Side-chain swaps in a minibinder against a DUF2141 protein

The target is a DUF2141 domain-containing protein from Xanthomonadaceae: MHRFARRAFLLSSLLATTTVGAQAAELTVVLHDVRAQAGLIKIALVDSQEGWEGKAAPVQATGAPPSGGQATFVFEDLKPGAYAVLVTHDENGNGKLDSNMIGMPIEAYGFSNNPRVMRKPTWDEARIEVGADDAAIDITLR

The starting binder has 63 residues and three helices: MEEEIEEIRELVYSKYGEEGKEVFEKSLAELDRYIEENGISDEKADELYSFLLLMFWLYVADN

In silico complex, binder last:
Amino acid sequence: MHRFARRAFLLSSLLATTTVGAQAAELTVVLHDVRAQAGLIKIALVDSQEGWEGKAAPVQATGAPPSGGQATFVFEDLKPGAYAVLVTHDENGNGKLDSNMIGMPIEAYGFSNNPRVMRKPTWDEARIEVGADDAAIDITLR
Amino acid sequence: MEEEIEEIRELVYSKYGEEGKEVFEKSLAELDRYIEENGISDEKADELYSFLLLMFWLYVADN
């Protein structure tokens, strides 16, 4: 009668602990200089030049009515990569194109990196890098 | 500048059709008239067109 094999070697090779820590980043966006308490703040996140140019849909978008001089938005589940943020706020709620075009700022706006231009920023001017860690940016509305 | 104007014209038309394009063309015509009537320098005129295009791009982006 011989001895049977023991199975004491089944442990340690199964590192199930790899299921933790590999999560997508969050991007927190803090808006400053919210100067009106009417209308709707709209915020969009793009991950490409085509998205920035309006030729592709935002990867995420949301909005809220203003509440005070600041607003905070969180974009969850971001893969590492380049992103840009576009913010608009129709402060008076009138929505009329002609009012916006006559040189009276009816709609506040802002972009990631706060580019100091009086034109549409380029993708490179607005882009930010999101890595594996959560990030936060500040956007000052104009 | 002509390329940038055409890009925005196409975006406005794509989103808002003929009515949006008509508003865009009217706004351009008003700016052209202002520039001419006031003798605005070429450099300043380029800034004004760029700002007009920014406003229409925001308009296209805003729902």
């Amino acid at each position: 009668m011989h001895r049977f094999a023991r199975r004491a070697f089944l442990l340690s090779s199964l590192l199930a602990t790899t299921t933790v820590g590999a999560q997508a980043a969050e991007l927190t966006v803090v808006l400053h200089d919210v100067r009106a308490q009417a209308g709707l703040i709209k915020i969009a996140l793009v991950d490409s030049q085509e998205g920035w140019e309006g030729k592709a849909a935002p990867v995420q978008a949301t909005g809220a009515p203003p509440s005070g001089g600041q607003a905070t938005f969180v974009f969850e589940d971001l893969k590492p990569g380049a992103y840009a943020v576009l913010v608009t706020h129709d402060e008076n709620g009138n929505g009329k194109l002609d009012s916006n075009m006559i040189g009276m700022p009816i709609e506040a706006y802002g972009f990631s990196n706060n580019p100091r231009v009086m034109r549409k920023p380029t993708w490179d001017e607005a882009r930010i890098e999101v890595g594996a860690d959560d990030a936060a940016i500040d956007i000052t509305l104009r | 500048m002509e390329e940038e104007i055409e890009e925005i014209r196409e975006l406005v038309y794509s989103k808002y059709g003929e009515e949006g394009k008509e508003v865009f063309e009217k706004s351009l015509a008003e700016l052209d008239r202002y520039i001419e009537e006031n003798g605005i320098s070429d450099e300043k005129a380029d800034e004004l067109y760029s700002f007009l295009l920014l406003m229409f791009w925001l308009y296209v982006a805003d729902n």

The target site combines strand residues, including Lys42, Leu86, Thr88, Tyr109 and Phe111, with a short helix at Trp52 and loops around Leu97, Met104 and Arg119. All structures and effects here are predicted by a model, with no binding measured. Each variant is built on the template, the best design so far. Swapped residues belong to the binder, and their contact partners to the target.

The first variant is Ser27Met/Trp57Asp, in helices 2 and 3. The starting binder has no reliable placement, so neither old residue has assignable contacts. Computed binding goes down, and with the variant also unplaced, there is no structural explanation.

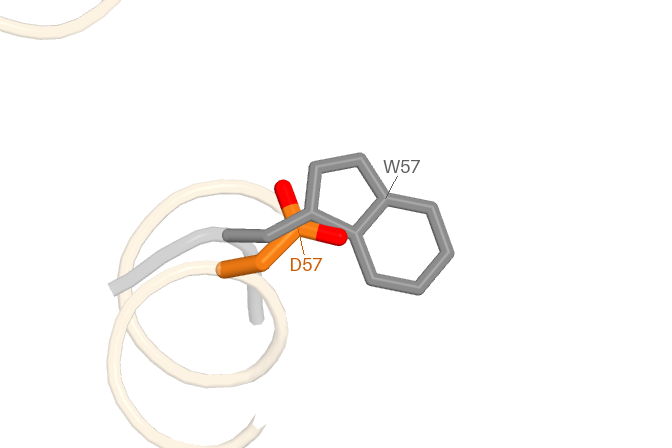
Trp57Asp, with the old binder overlaid on the new pose; close-ups show old side chains gray, new ones orange and target residues blue, though none is near enough here. Each close-up shows one of several predicted models, with close polar atoms joined by dashes; the discussion ignores those that don't recur across predictions.

Tyr16Leu/Ser50Ala changes a loop residue and one in helix 3, again with unknown contacts. Computed binding falls, and the pose remains uncertain.

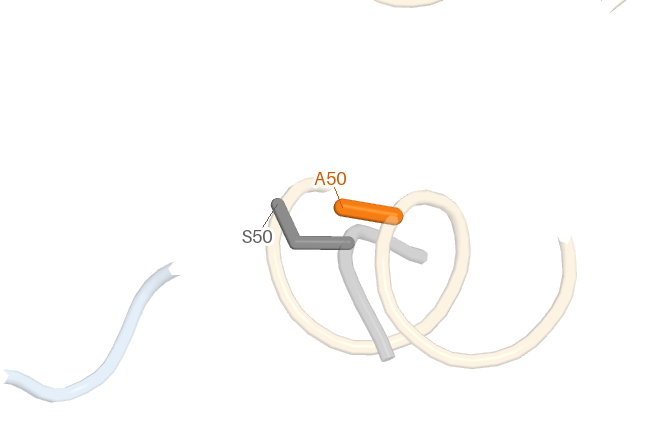
Ser50Ala, with the old binder overlaid on the new pose and no target residue nearby.

Tyr16Leu/Asp62Ser pairs the same loop swap with one at the end of helix 3. Computed binding goes up, making this the template. A pose emerges in which Ser62 rests against Thr88 and hydrogen-bonds through its backbone to Lys42, while Leu16 has no consistent partner. Removing a charge beside the strands may help, though neither swap succeeds in isolation here because neither is tried alone.

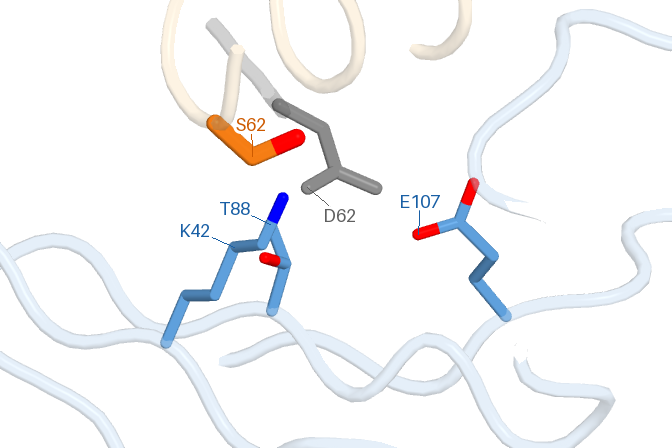
Asp62Ser beside target Lys42, Thr88 and Glu107.

In Leu11Lys/Tyr59Trp, the old helix 1 leucine touches Gly54, while the helix 3 tyrosine lies along Gly95, Lys96 and Leu97, hydrogen-bonding to the Gly95 backbone. Computed binding drops sharply and the placement becomes unreliable. Either a charge at a packing position or the lost hydroxyl could be responsible.

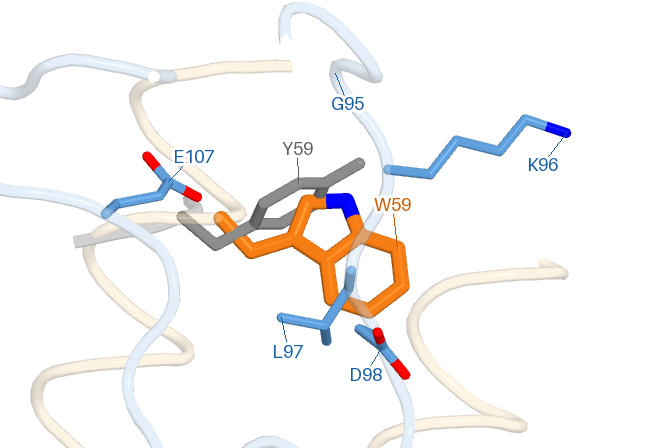
Tyr59Trp overlaid on the earlier pose, near target Gly95, Lys96 and Leu97.

Leu54Val/Tyr59Phe removes that hydroxyl and shortens a helix 3 leucine lying against Tyr109 and Arg119. Computed binding goes far down, leaving no dependable pose. Valine has less reach and suits helices less well, but its effect cannot be separated from the phenylalanine's.

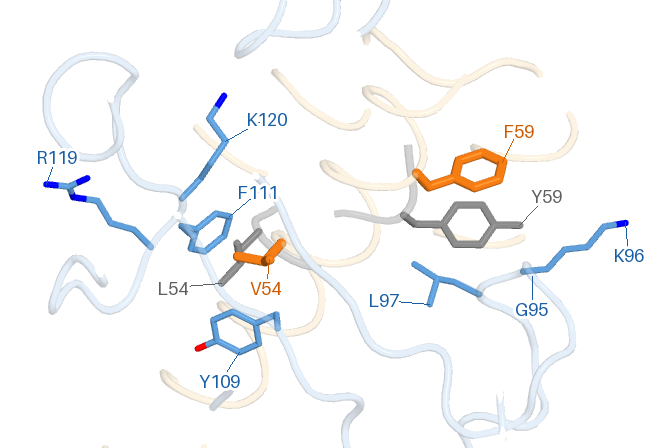
Leu54Val/Tyr59Phe with target Gly95, Leu97, Tyr109 and Arg119.

Glu7Lys/Ser62Ala reverses a helix 1 charge near the similarly negative Glu53 and trims the serine on Thr88. Computed binding goes down. Lys7 finds no stable partner and Ala62 keeps the serine's interactions, so the contacts leave the loss unexplained.

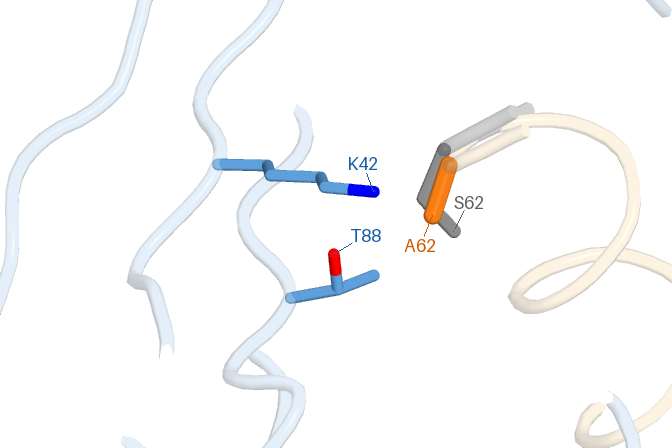
Ser62Ala beside target Lys42 and Thr88.

Ala61Val enlarges a helix 3 residue that touches Leu86. Computed binding rises, and the swap is kept. Valine stays on Leu86, probably filling the hydrophobic space more fully, and binder Phe51 gains a contact with Met104.

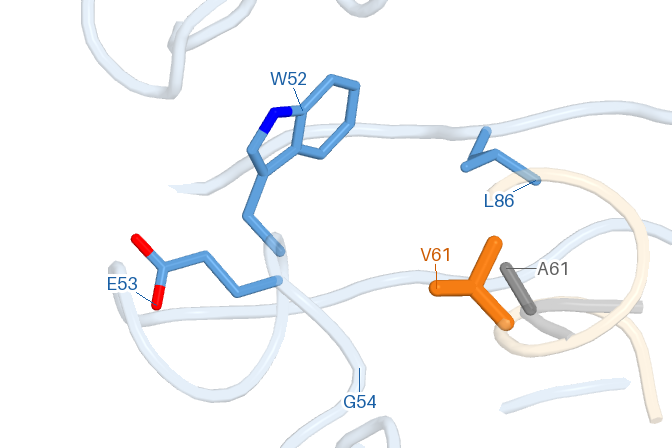
Ala61Val with target Trp52, Gly54 and Leu86.

Ser50Tyr/Phe51Ser alters helix 3 neighbors, the serine resting on Arg119 and the phenylalanine on Met104, Pro105 and Met118. Computed binding falls steeply, and the binder can no longer be placed with confidence. Crowding at 50 and lost packing at 51 are both plausible.

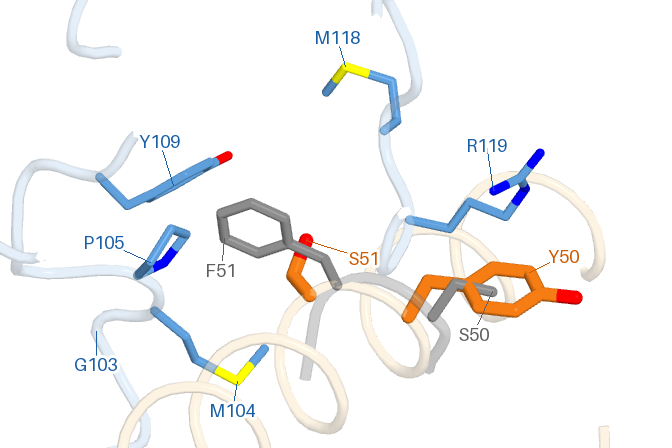
Ser50Tyr/Phe51Ser near target Met104, Pro105, Met118 and Arg119.

Leu11Ser/Phe51Trp shrinks the leucine on Gly54 and enlarges the ring beside Met118. Again computed binding goes far down, with no trustworthy pose. As with Leu11Lys, a polar replacement may weaken helix 1 packing, although tryptophan could also be too bulky.

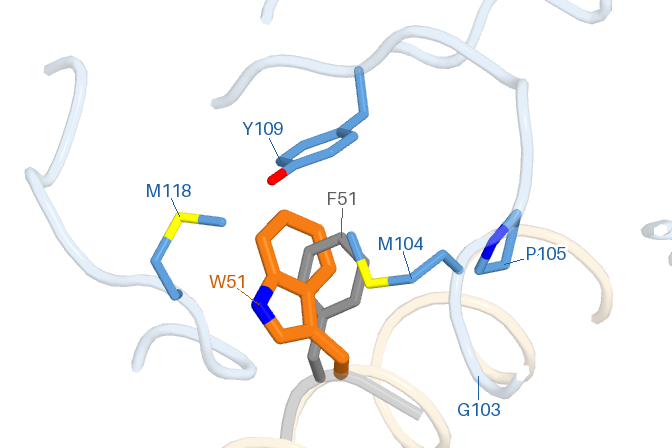
Phe51Trp overlaid on the earlier pose, near target Met104, Pro105 and Met118.

Glu19Tyr/Phe51Tyr replaces a helix 2 glutamate lacking a regular partner and adds a hydroxyl to that same ring. Computed binding holds about level, and the template stays. Tyr19 grazes Leu97, Tyr51 retains only Met118, and binder Met55 leaves Pro105, suggesting that some of this loop packing is dispensable.

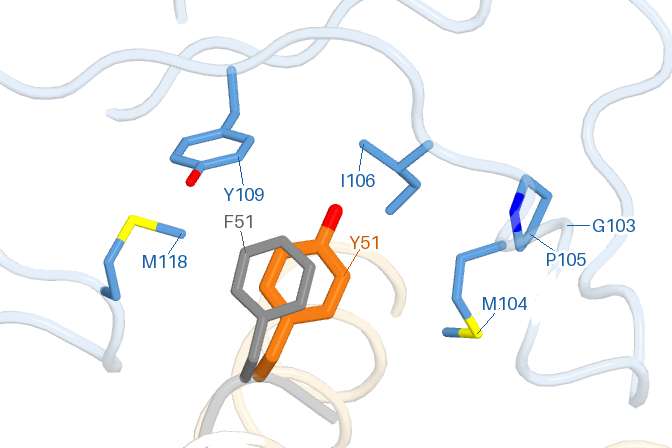
Phe51Tyr with target Met104, Pro105 and Met118.

Glu19Leu changes that unengaged glutamate alone. Computed binding goes down. Leu19 is equally unengaged, so nothing local explains it. Elsewhere binder Ile8 and Phe51 gain packing, but binder Trp57 loses its Pro121 contact and its hydrogen bond to the Trp52 backbone, which may matter more.

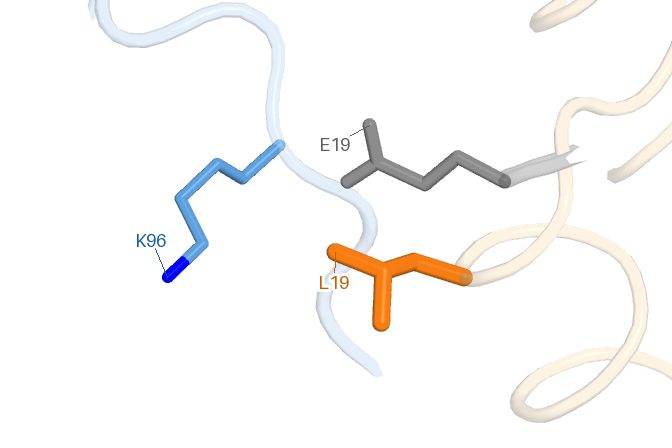
Glu19Leu near target Lys96.

Leu11Pro/Glu19Asp replaces the leucine on Gly54 and shortens the free glutamate. The drop in computed binding is large, and the pose becomes uncertain. Proline probably disturbs helix 1, though aspartate is also a poor helix former.

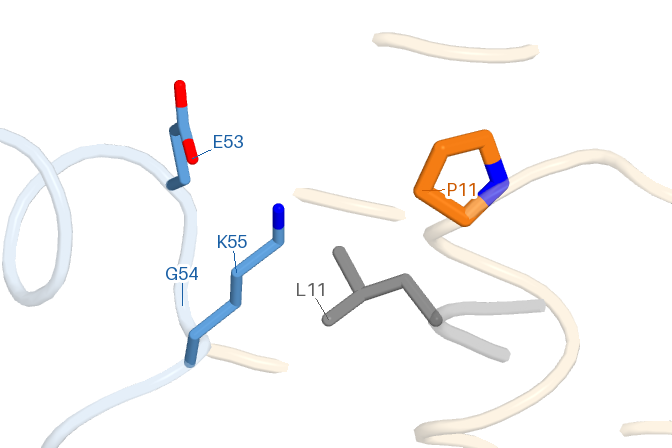
Leu11Pro overlaid on the earlier pose, beside target Glu53, Gly54 and Lys55.

Phe51Pro/Val61Met removes the aromatic ring on Met104, Pro105 and Met118 and lengthens the residue on Leu86. Computed binding goes up, and both swaps enter the template. Met61 reaches Gly54 as well as Leu86, whereas Pro51 only brushes Met118 and binder Met55 loses Pro105. Methionine's reach is a plausible but unisolated cause; evidently position 51 need not be aromatic.

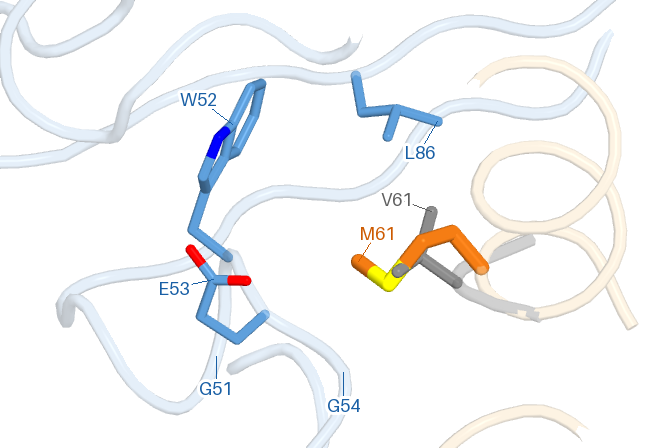
Val61Met with target Trp52, Gly54 and Leu86.

Leu54Phe/Tyr59Trp enlarges the leucine on Tyr109 and Arg119 and the tyrosine bonded to Gly95. Computed binding declines. Phe54 adds Phe111 and Lys120, and salt bridges form elsewhere, but Trp59 lacks the backbone hydrogen bond, and binder Val23, Ser50 and Leu58 each lose packing. The larger rings may unseat their neighbors.

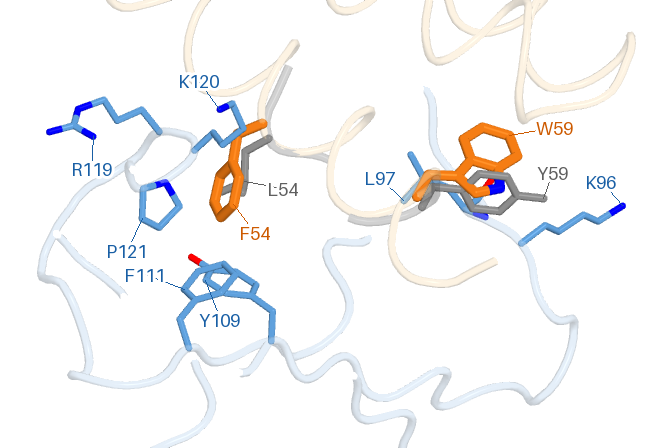
Leu54Phe/Tyr59Trp with target Lys96, Leu97, Tyr109, Phe111 and Arg119.

Leu54Phe alone replaces the same leucine on Tyr109 and Arg119. Computed binding goes down here too. The ring again reaches Phe111 and Lys120, while binder Ser50 loses Arg119 and binder Leu58 loses Thr88. Extra local contact seems to cost fit along helix 3.

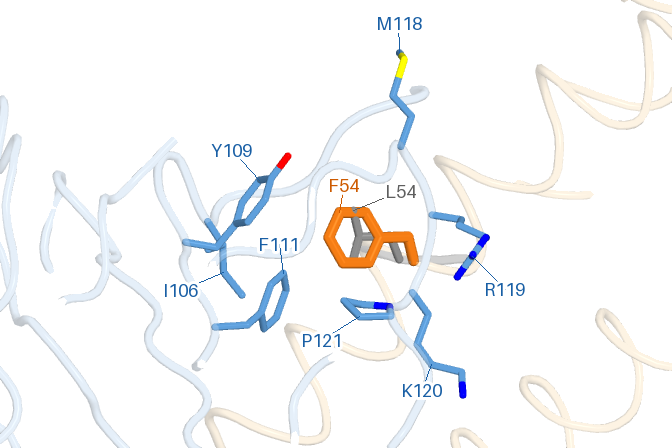
Leu54Phe among target Tyr109, Phe111, Arg119 and Lys120.

Met61Lys puts a charge where methionine touches Gly54 and Leu86. Computed binding plunges. Lysine keeps Leu86 and hydrogen-bonds to the Gly51 and Trp52 backbones, but binder Asn63 loses its bond to Lys42. The new bonds probably fail to repay the cost of stripping water from a charged group.

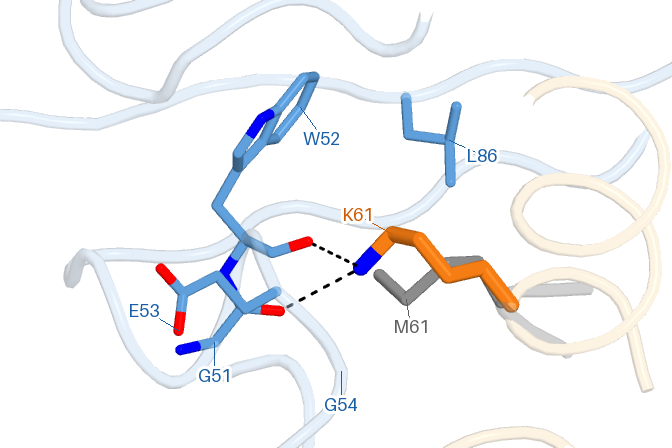
Met61Lys with target Gly51, Trp52, Gly54 and Leu86.

Glu7Tyr/Pro51Phe replaces the glutamate near Glu53 and restores phenylalanine where proline skims Met118. Computed binding goes up, giving a new template. Tyr7 lies against Glu53 and Lys120 and hydrogen-bonds to both the backbone and side chain of Glu53, while Phe51 settles on Met118. Trading repulsion for bonds, which lysine at 7 did not form, may help, as may removing a helical proline.

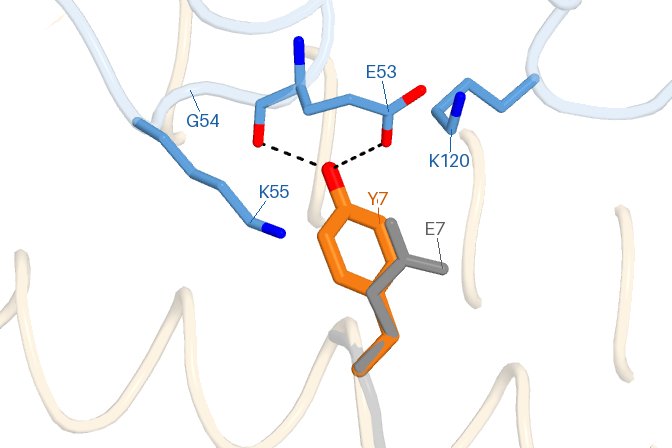
Glu7Tyr beside target Glu53 and Lys120.

Lys26Ser/Leu54Phe shortens a helix 2 lysine that just reaches Ser99 and revisits the leucine on Tyr109 and Arg119. Computed binding is essentially unchanged, so neither swap is kept. Ser26 hydrogen-bonds to the Ser99 backbone, and Phe54 again adds Phe111 and Lys120, while binder Met55 and Leu58 lose packing. New helix 2 contacts may offset the ring's cost, though the template has also changed.

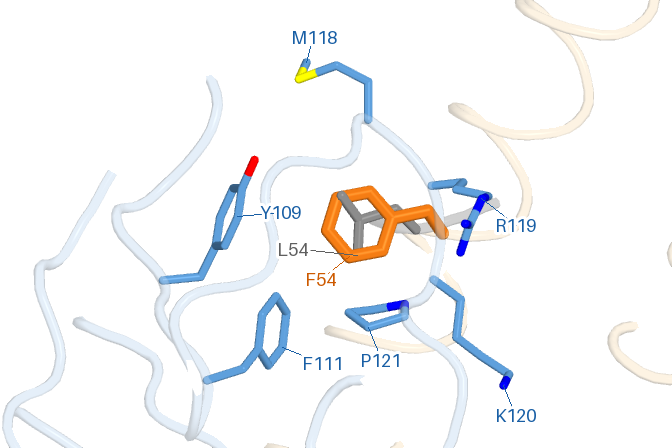
Leu54Phe with target Tyr109, Phe111, Arg119 and Lys120.

Glu22Lys/Phe51Met reverses a helix 2 charge with no lasting target contact and replaces the ring on Met118. Computed binding stays about the same, as does the template's place at the top. Lys22 remains free and Met51 keeps Met118, consistent with a tolerant position.

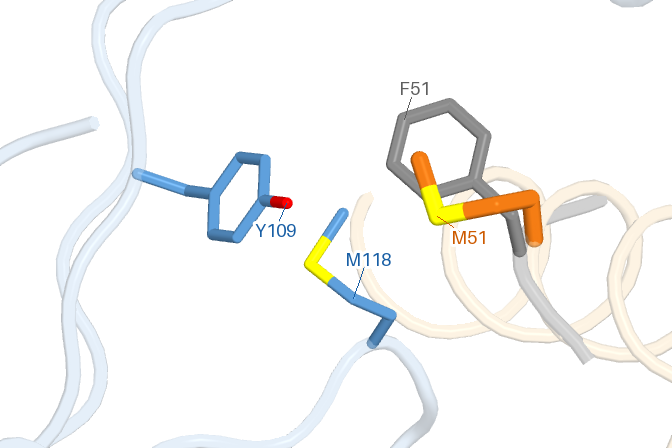
Phe51Met near target Tyr109 and Met118.

The best design carries Glu7Tyr/Tyr16Leu/Ala61Met/Asp62Ser, with a confidently modelled interface and computed binding far above the start: MEEEIEYIRELVYSKLGEEGKEVFEKSLAELDRYIEENGISDEKADELYSFLLLMFWLYVMSN

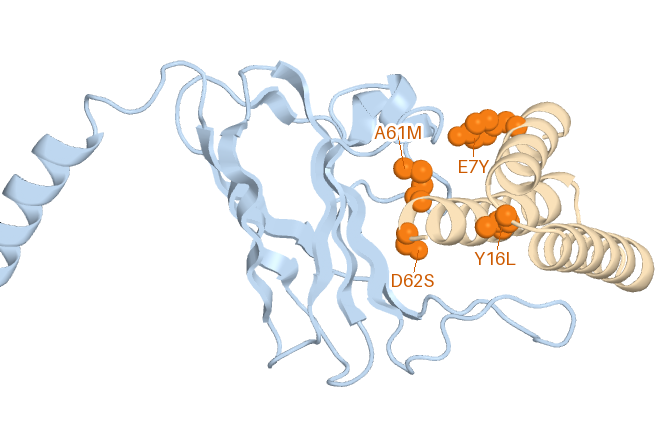
The final complex, with the target pale blue, the binder pale orange and side chains that differ from the start as orange spheres.

The predictions favor an interface carried by binder helix 3. Leu54, Trp57 and Leu58 together cover target Leu86, Tyr109 and Phe111, while Trp57 and Tyr59 hydrogen-bond to the target backbone. Position 61 favors an uncharged hydrophobic side chain larger than alanine, and serine suits 62, beside target Lys42 and Thr88. On helix 1, the favored residues are Tyr7 against target Glu53 and Leu11 against target Gly54. Position 51 accepts several side chains.

The clearest things to avoid in these predictions are lysine at 61, phenylalanine at 54 on its own, and leucine at 19. Every variant replacing Leu11 or Tyr59 also lowers computed binding, so both are best retained, although that evidence comes entirely from paired swaps.